Q: Methionine turns up all over this site, on a DUF305 domain-containing protein from Paracoccaceae. The target sequence is: MKLIPLILAASLFAGMAAGQDMAAMVDPAMKPLMEPMDAMMKAMPMASTGKPDADFLLMMIPHHQSAIDMARVELANGKDDATRAMAQKVIDAQTAEIAQMHEMLKAMGVE
The starting design, a 65-residue minibinder, is: SNSSDDDDAKKFLLMMGFFQAIGVVMEILAQIQALGDGDPEEKAELRELEKELYELMAELRDEAD

Backbone model:
Amino acid sequence: MKLIPLILAASLFAGMAAGQDMAAMVDPAMKPLMEPMDAMMKAMPMASTGKPDADFLLMMIPHHQSAIDMARVELANGKDDATRAMAQKVIDAQTAEIAQMHEMLKAMGVE
Amino acid sequence: SNSSDDDDAKKFLLMMGFFQAIGVVMEILAQIQALGDGDPEEKAELRELEKELYELMAELRDEAD
């Protein structure tokens, strides 16, 4: 069972990352990033379509949308010009990628 | 006040776990694709792991609500 250690490692890693992020979430200014994460969690597929390529795309779309939403939080609140410029690039590129992924799902007969 | 902060911290913890599980599912899907037509036993193990991760994701989402 080569994959059981992977599941355990992922669970432990998630616990470690959350511990550090709890300190960051004490600051009310960081709460706007929780809304994109919550929206992504609610939009994720919870079951396989039976087509691995489609499963990948269906997970990537809400993942990309969350990155776009976080980038919009940076544009609204961020102070560093270089970081704000990167956020705009994320929005532009990943918006186009989401559109492409929807077209790919249509071609697969999933949408 | 502390109860509201504890609820936010718990939700953030659950969302971070959910995010990590997504990354593992995406890696599993990439591995299934890399195997192509080969190794049906390994692909079956990967599909079972994918199912377990979807179940974990559903549990994390339910707990975060």
How do they fit together?

A: The binder has two helices. The first lies along the target's methionines, and the second meets the loop around target Met46. These structures and all the outcomes are computed, with nothing measured in a laboratory. Each round is compared with the parent, the best design so far.

Q: What happens with proline in place of the binder's Leu13 and tyrosine in place of its Phe18?

A: The pair is predicted to weaken binding, and the parent stays. Leu13 only grazes target Gly15, while Phe18 rests on target Met41, Met44 and Met46. The variant has no reliable pose. Proline may disrupt the helix, or the hydroxyl may suit the methionines poorly.

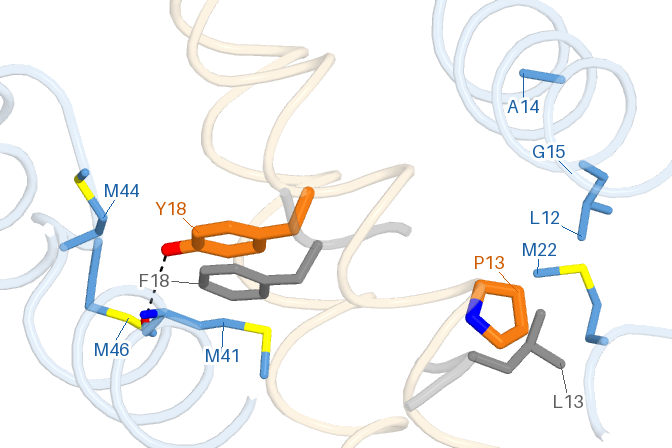
Tyrosine in place of Phe18 and proline in place of Leu13 near target Gly15, Met41, Met44 and Met46, with old side chains gray, new ones orange and target residues blue. These views use one predicted model apiece and draw its polar contacts as dashes; the description keeps to bonds found in a majority of the models.

Q: And alanine in place of Val24, with aspartate in place of Gln33?

A: Predicted binding is about the same, so neither is kept. Position 24 goes from no steady contact to brushing target Leu8. Gln33 hydrogen-bonds to target Asp53, whereas aspartate sets a like charge beside it, apparently without much net cost.

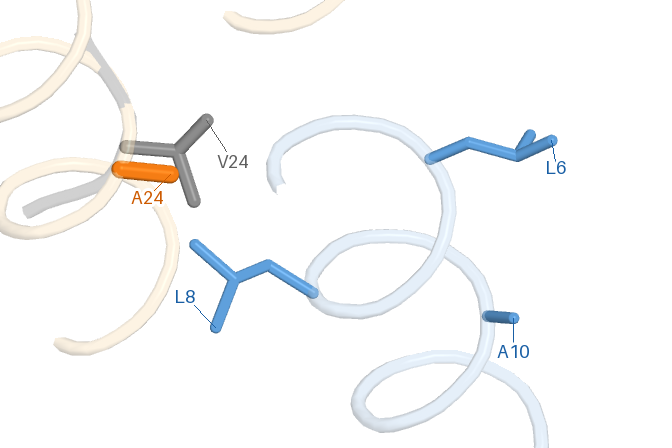
Alanine in place of Val24, with target Leu6, Leu8 and Ala10.

Q: What about lysine in place of Gly17 and phenylalanine in place of Tyr54?

A: The predicted effect is positive, and both enter the parent. Lysine reaches target Leu12 and Gly15, where glycine has no steady contact, and it is generally a better helix former. Phenylalanine keeps tyrosine's packing on the target's Pro45 to Ser48 stretch and Met59, so the hydroxyl seems dispensable. Either change could account for the gain.

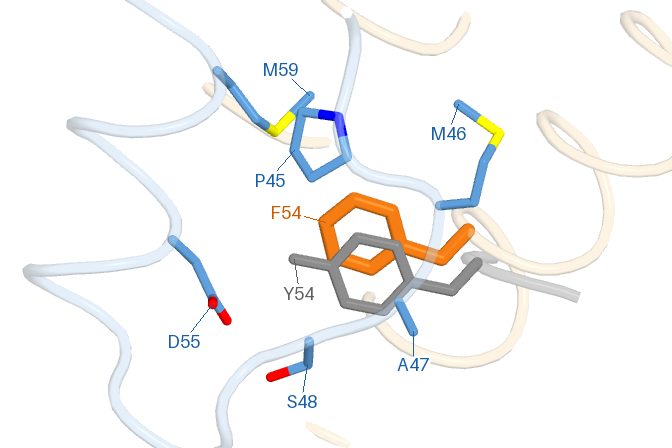
Phenylalanine in place of Tyr54, with target Pro45 to Ser48, Asp55 and Met59.

Q: How does aspartate in place of Phe19 fare, alongside isoleucine in place of Leu53?

A: Together they are predicted to strengthen binding, and both carry forward. Phe19 lies against target Met37 and Met40; aspartate gives that up and hydrogen-bonds to target His63. Isoleucine only skims target Ala9, which leucine packs against. The new polar partnership is a plausible cause, though it is not tested alone.

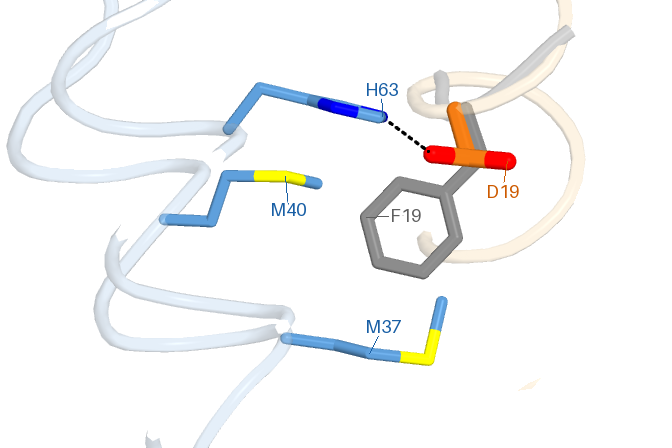
Aspartate in place of Phe19, with target Met37, Met40 and His63.

Q: Suppose leucine goes in place of Lys17 and tyrosine in place of Ile22?

A: The predicted effect is neutral, and the parent stands. Lysine's contacts, now with target Gly15 and Met16, give way to a light touch on Leu12. Tyrosine holds on to target Met44, Met59 and His63 but loses isoleucine's contact with Met40. The ring appears to fit without adding anything.

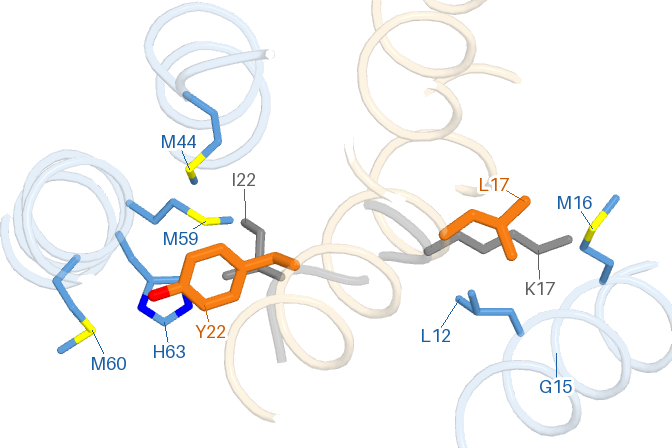
Tyrosine in place of Ile22 and leucine in place of Lys17, with target Leu12, Gly15, Met16, Met44, Met59 and His63.

Q: What comes of aspartate in place of Glu50 and phenylalanine in place of Met57?

A: Binding is predicted to weaken sharply, so both are dropped. Either acid at position 50 sits near the like charge of target Asp55. Met57 touches target Met46 and Met59, but phenylalanine keeps only Met59, and the binder's Phe18 loses Met46 too. A rigid ring may disturb packing that flexible methionine allows.

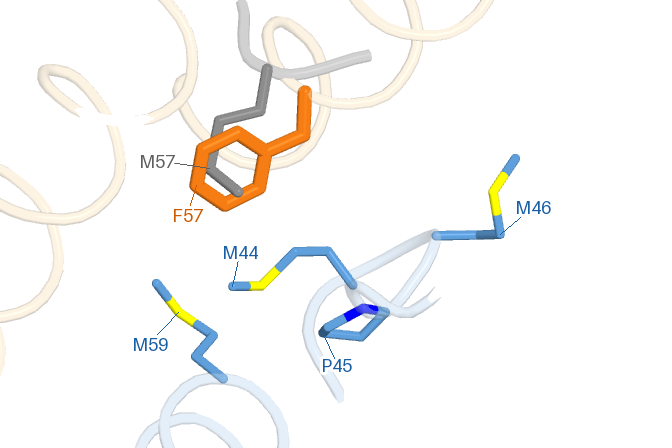
Phenylalanine in place of Met57, with target Met44, Pro45, Met46 and Met59.

Q: And isoleucine in place of Val25, plus alanine in place of Glu42?

A: Predicted binding hardly moves, and the parent is retained. Isoleucine sits on target Met59 as valine does. Alanine gives up glutamate's salt bridge to target Lys2, which suggests that this bridge contributes little.

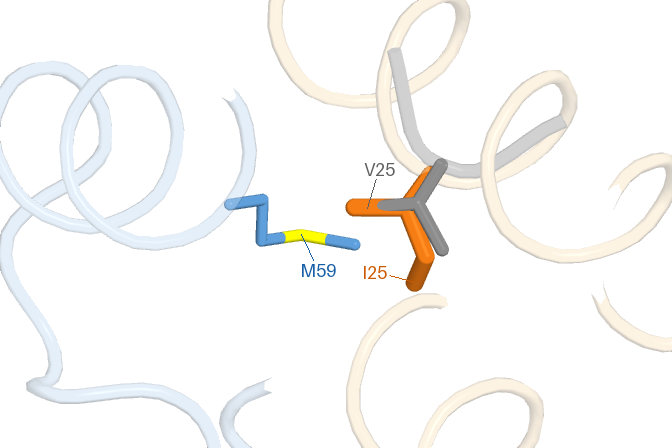
Isoleucine in place of Val25, with target Met59.

Q: What does tryptophan do in place of both Met26 and Gln31?

A: The predicted effect is again neutral, and neither stays. At position 26, tryptophan keeps methionine's contacts with target Phe56, Met59 and Met60 and adds His63. At position 31, it loses glutamine's contact with target Pro5. There seems to be room for the bulk, with no net reward.

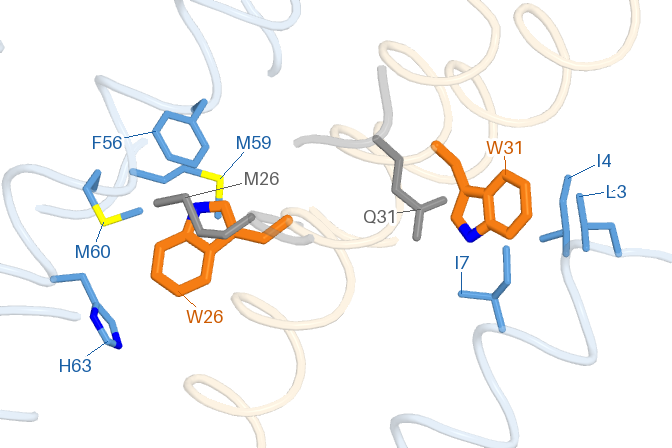
Tryptophan in place of Met26 and Gln31, with target Ile4, Phe56, Met59, Met60 and His63.

Q: How about tyrosine in place of Met26, with histidine in place of Arg61?

A: This pair is predicted to weaken binding and is set aside. Tyrosine hydrogen-bonds to the backbone of target Met59 but loses Phe56. Arg61 hydrogen-bonds to the backbone of target Met41 and Lys42 and packs against Met41 and Met46; the shorter histidine retains only the Met41 packing. Lost reach at 61 or lost ring contact at 26 could be responsible.

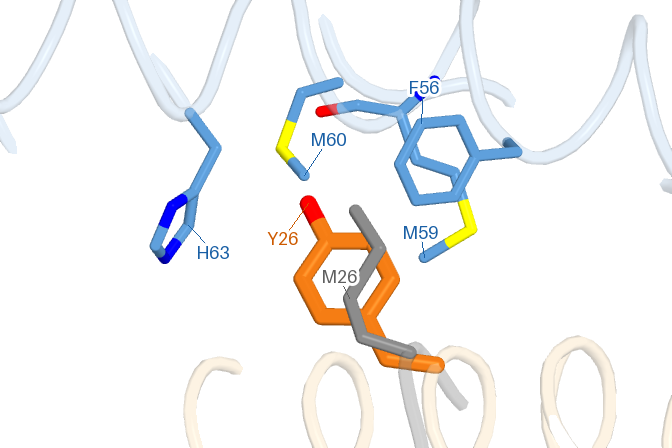
Tyrosine in place of Met26, with target Phe56, Met59, Met60 and His63.

Q: What follows from leucine in place of Ala21 and valine in place of Phe54?

A: The predicted effect is negative, leaving the parent unchanged. Leucine presses on target Leu12, which alanine only brushes, but the binder's Gln20 loses that contact. Valine keeps only target Met46, letting go of Pro45, Ala47, Ser48 and Met59. It is probably too small to cover the loop as a ring does.

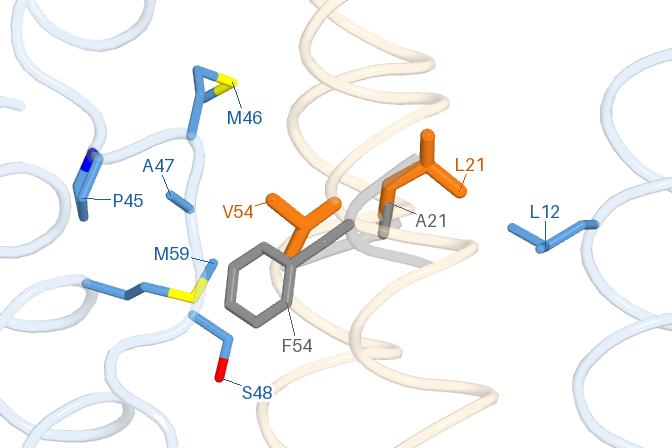
Valine in place of Phe54 and leucine in place of Ala21, with target Leu12, Pro45 to Ser48 and Met59.

Q: And methionine in place of Ala21, with alanine in place of Val25?

A: These are predicted to weaken binding, so they are discarded. Methionine also packs on target Leu12, again at the expense of the binder's Gln20. Alanine still touches target Met59, though with less surface to offer than valine. Crowding at 21 would fit both substitutions there, but each has a companion change.

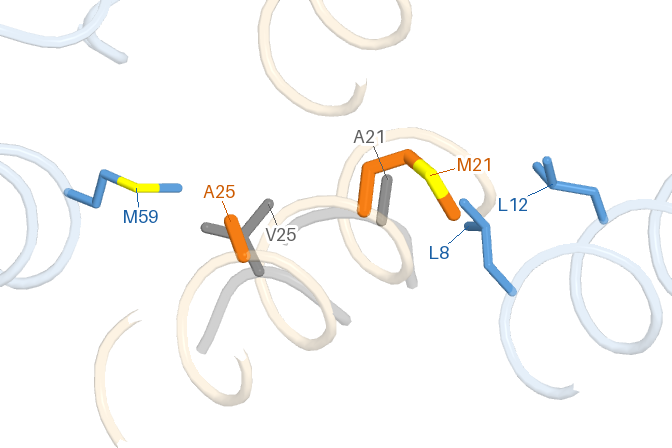
Alanine in place of Val25 and methionine in place of Ala21, with target Leu8, Leu12 and Met59.

Q: What about isoleucine in place of Gln31 and lysine in place of Leu60?

A: The predicted effect is strongly negative, and the parent remains. Isoleucine loses target Pro5, but so does tryptophan in a neutral round. Leucine and lysine at 60 both just graze target Met41, so these contacts explain little. Lysine might instead upset the packing between the binder's own helices.

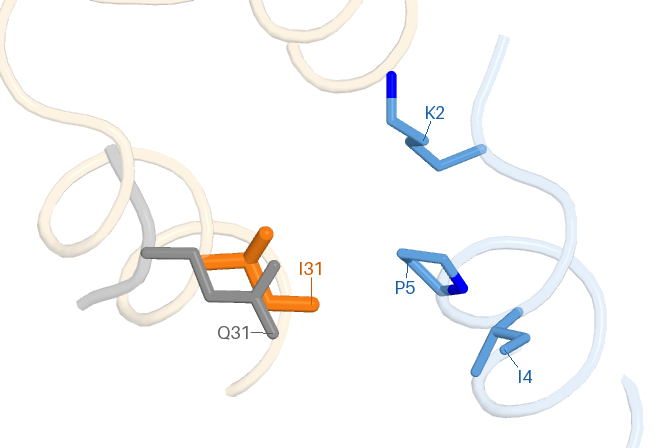
Isoleucine in place of Gln31, with target Lys2, Ile4 and Pro5.

Q: How do tyrosine in place of Val25 and tryptophan in place of Glu42 turn out?

A: They are predicted to weaken binding greatly, and neither is kept. Val25 rests on target Met59 and Glu42 pairs with target Lys2, but the variant cannot be placed with confidence. Since isoleucine and alanine are tolerated at these respective positions, bulk seems a likelier problem than the missing salt bridge.

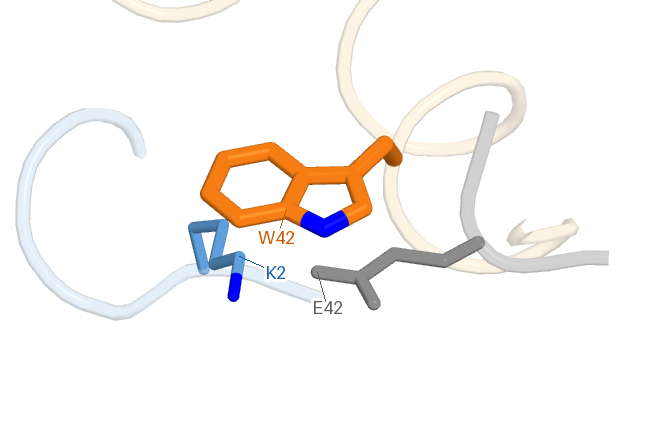
Tryptophan in place of Glu42 near target Lys2, with the variant laid onto the parent's pose.

Q: And lysine in place of Ala58, with serine in place of Asp65?

A: The pair is predicted to strengthen binding and gives the new parent. Lysine packs on target Met46, as alanine does, while serine drops aspartate's faint contact with target Lys42. Salt bridges from the binder's Asp5 and Lys11 disappear, so the contacts do not explain the gain. Lysine's longer chain may cover Met46 better.

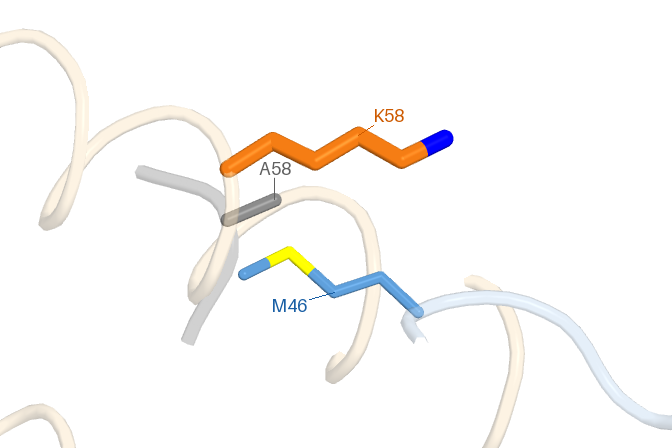
Lysine in place of Ala58, with target Met46.

Q: What happens with asparagine in place of Asp8 and phenylalanine in place of Leu29?

A: Binding is predicted to weaken, and the parent holds. Asparagine keeps target Met34 but, being uncharged, loses the salt bridge to Lys31. Leu29 nestles against target Pro52, Asp55 and Phe56, whereas phenylalanine trades Pro52 for Met59. Either loss could matter.

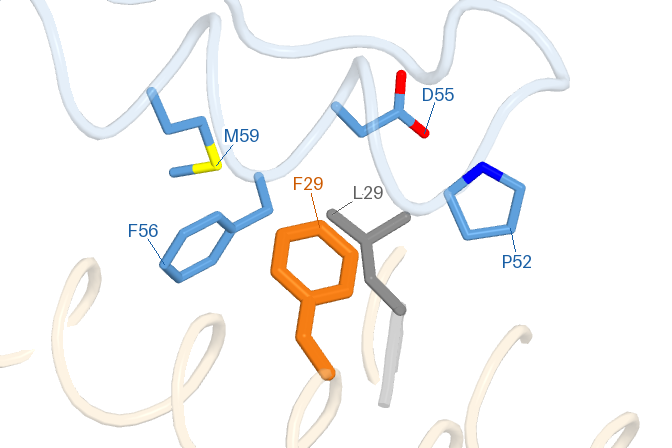
Phenylalanine in place of Leu29, with target Pro52, Asp55, Phe56 and Met59.

Q: And alanine in place of Gly23, with tyrosine in place of Leu29?

A: Here too the predicted effect is negative, so neither carries forward. Position 23 has no steady target contact before or after. Tyrosine makes the same trade as phenylalanine, target Pro52 for Met59. The repeated pattern suggests that leucine fits this corner better than a ring.

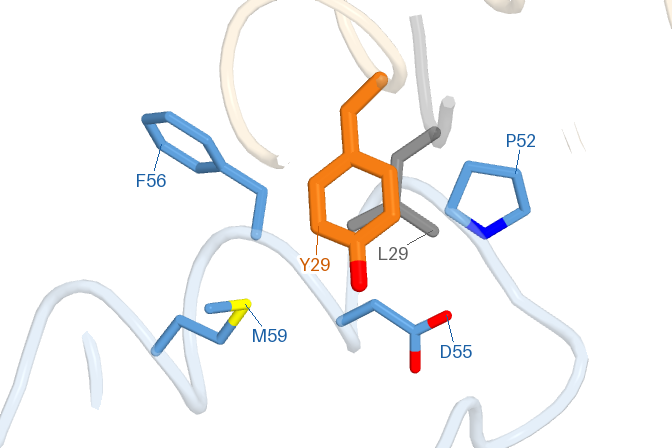
Tyrosine in place of Leu29, with target Pro52, Asp55, Phe56 and Met59.

Q: Which design is best overall?

A: The one that adds Lys17, Asp19, Ile53, Phe54, Lys58 and Ser65 to the start. It is predicted to bind far more strongly than the starting design, and its modelled interface is confident. Its sequence is: SNSSDDDDAKKFLLMMKFDQAIGVVMEILAQIQALGDGDPEEKAELRELEKEIFELMKELRDEAS

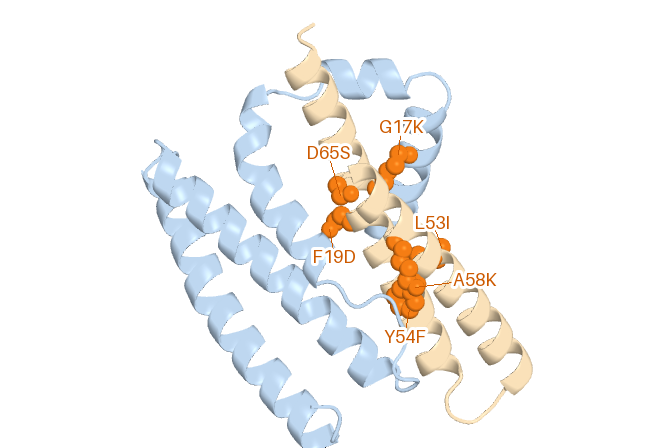
The whole final complex, with the target pale blue, the binder pale orange and side chains that differ from the start as orange spheres.

Q: So what does this target want from a binder?

A: The predictions favor a broad nonpolar face against its methionines. On the binder's first helix, Phe12, Met15, Met16 and Phe18 cover the target's methionines from Met30 to Met46. Ile22, Val25 and Met26 gather around target Met59, with a medium branched side chain preferred at 25 and leucine at 29, beside target Pro52. On the second helix, a ring at 54, flexible methionine at 57 and long side chains at 58 and 61 surround target Met46.

The favored design also has well-placed polar groups: binder Asp19 to target His63, binder Asp8 to target Lys31, and binder Arg61 within reach of the target's backbone. Because the changes come in pairs, individual preferences remain inferences. With that caution, the predictions argue against proline in the first helix, rings at 25, 29 or 57, larger side chains at 21, a small one at 54 and lysine at 60.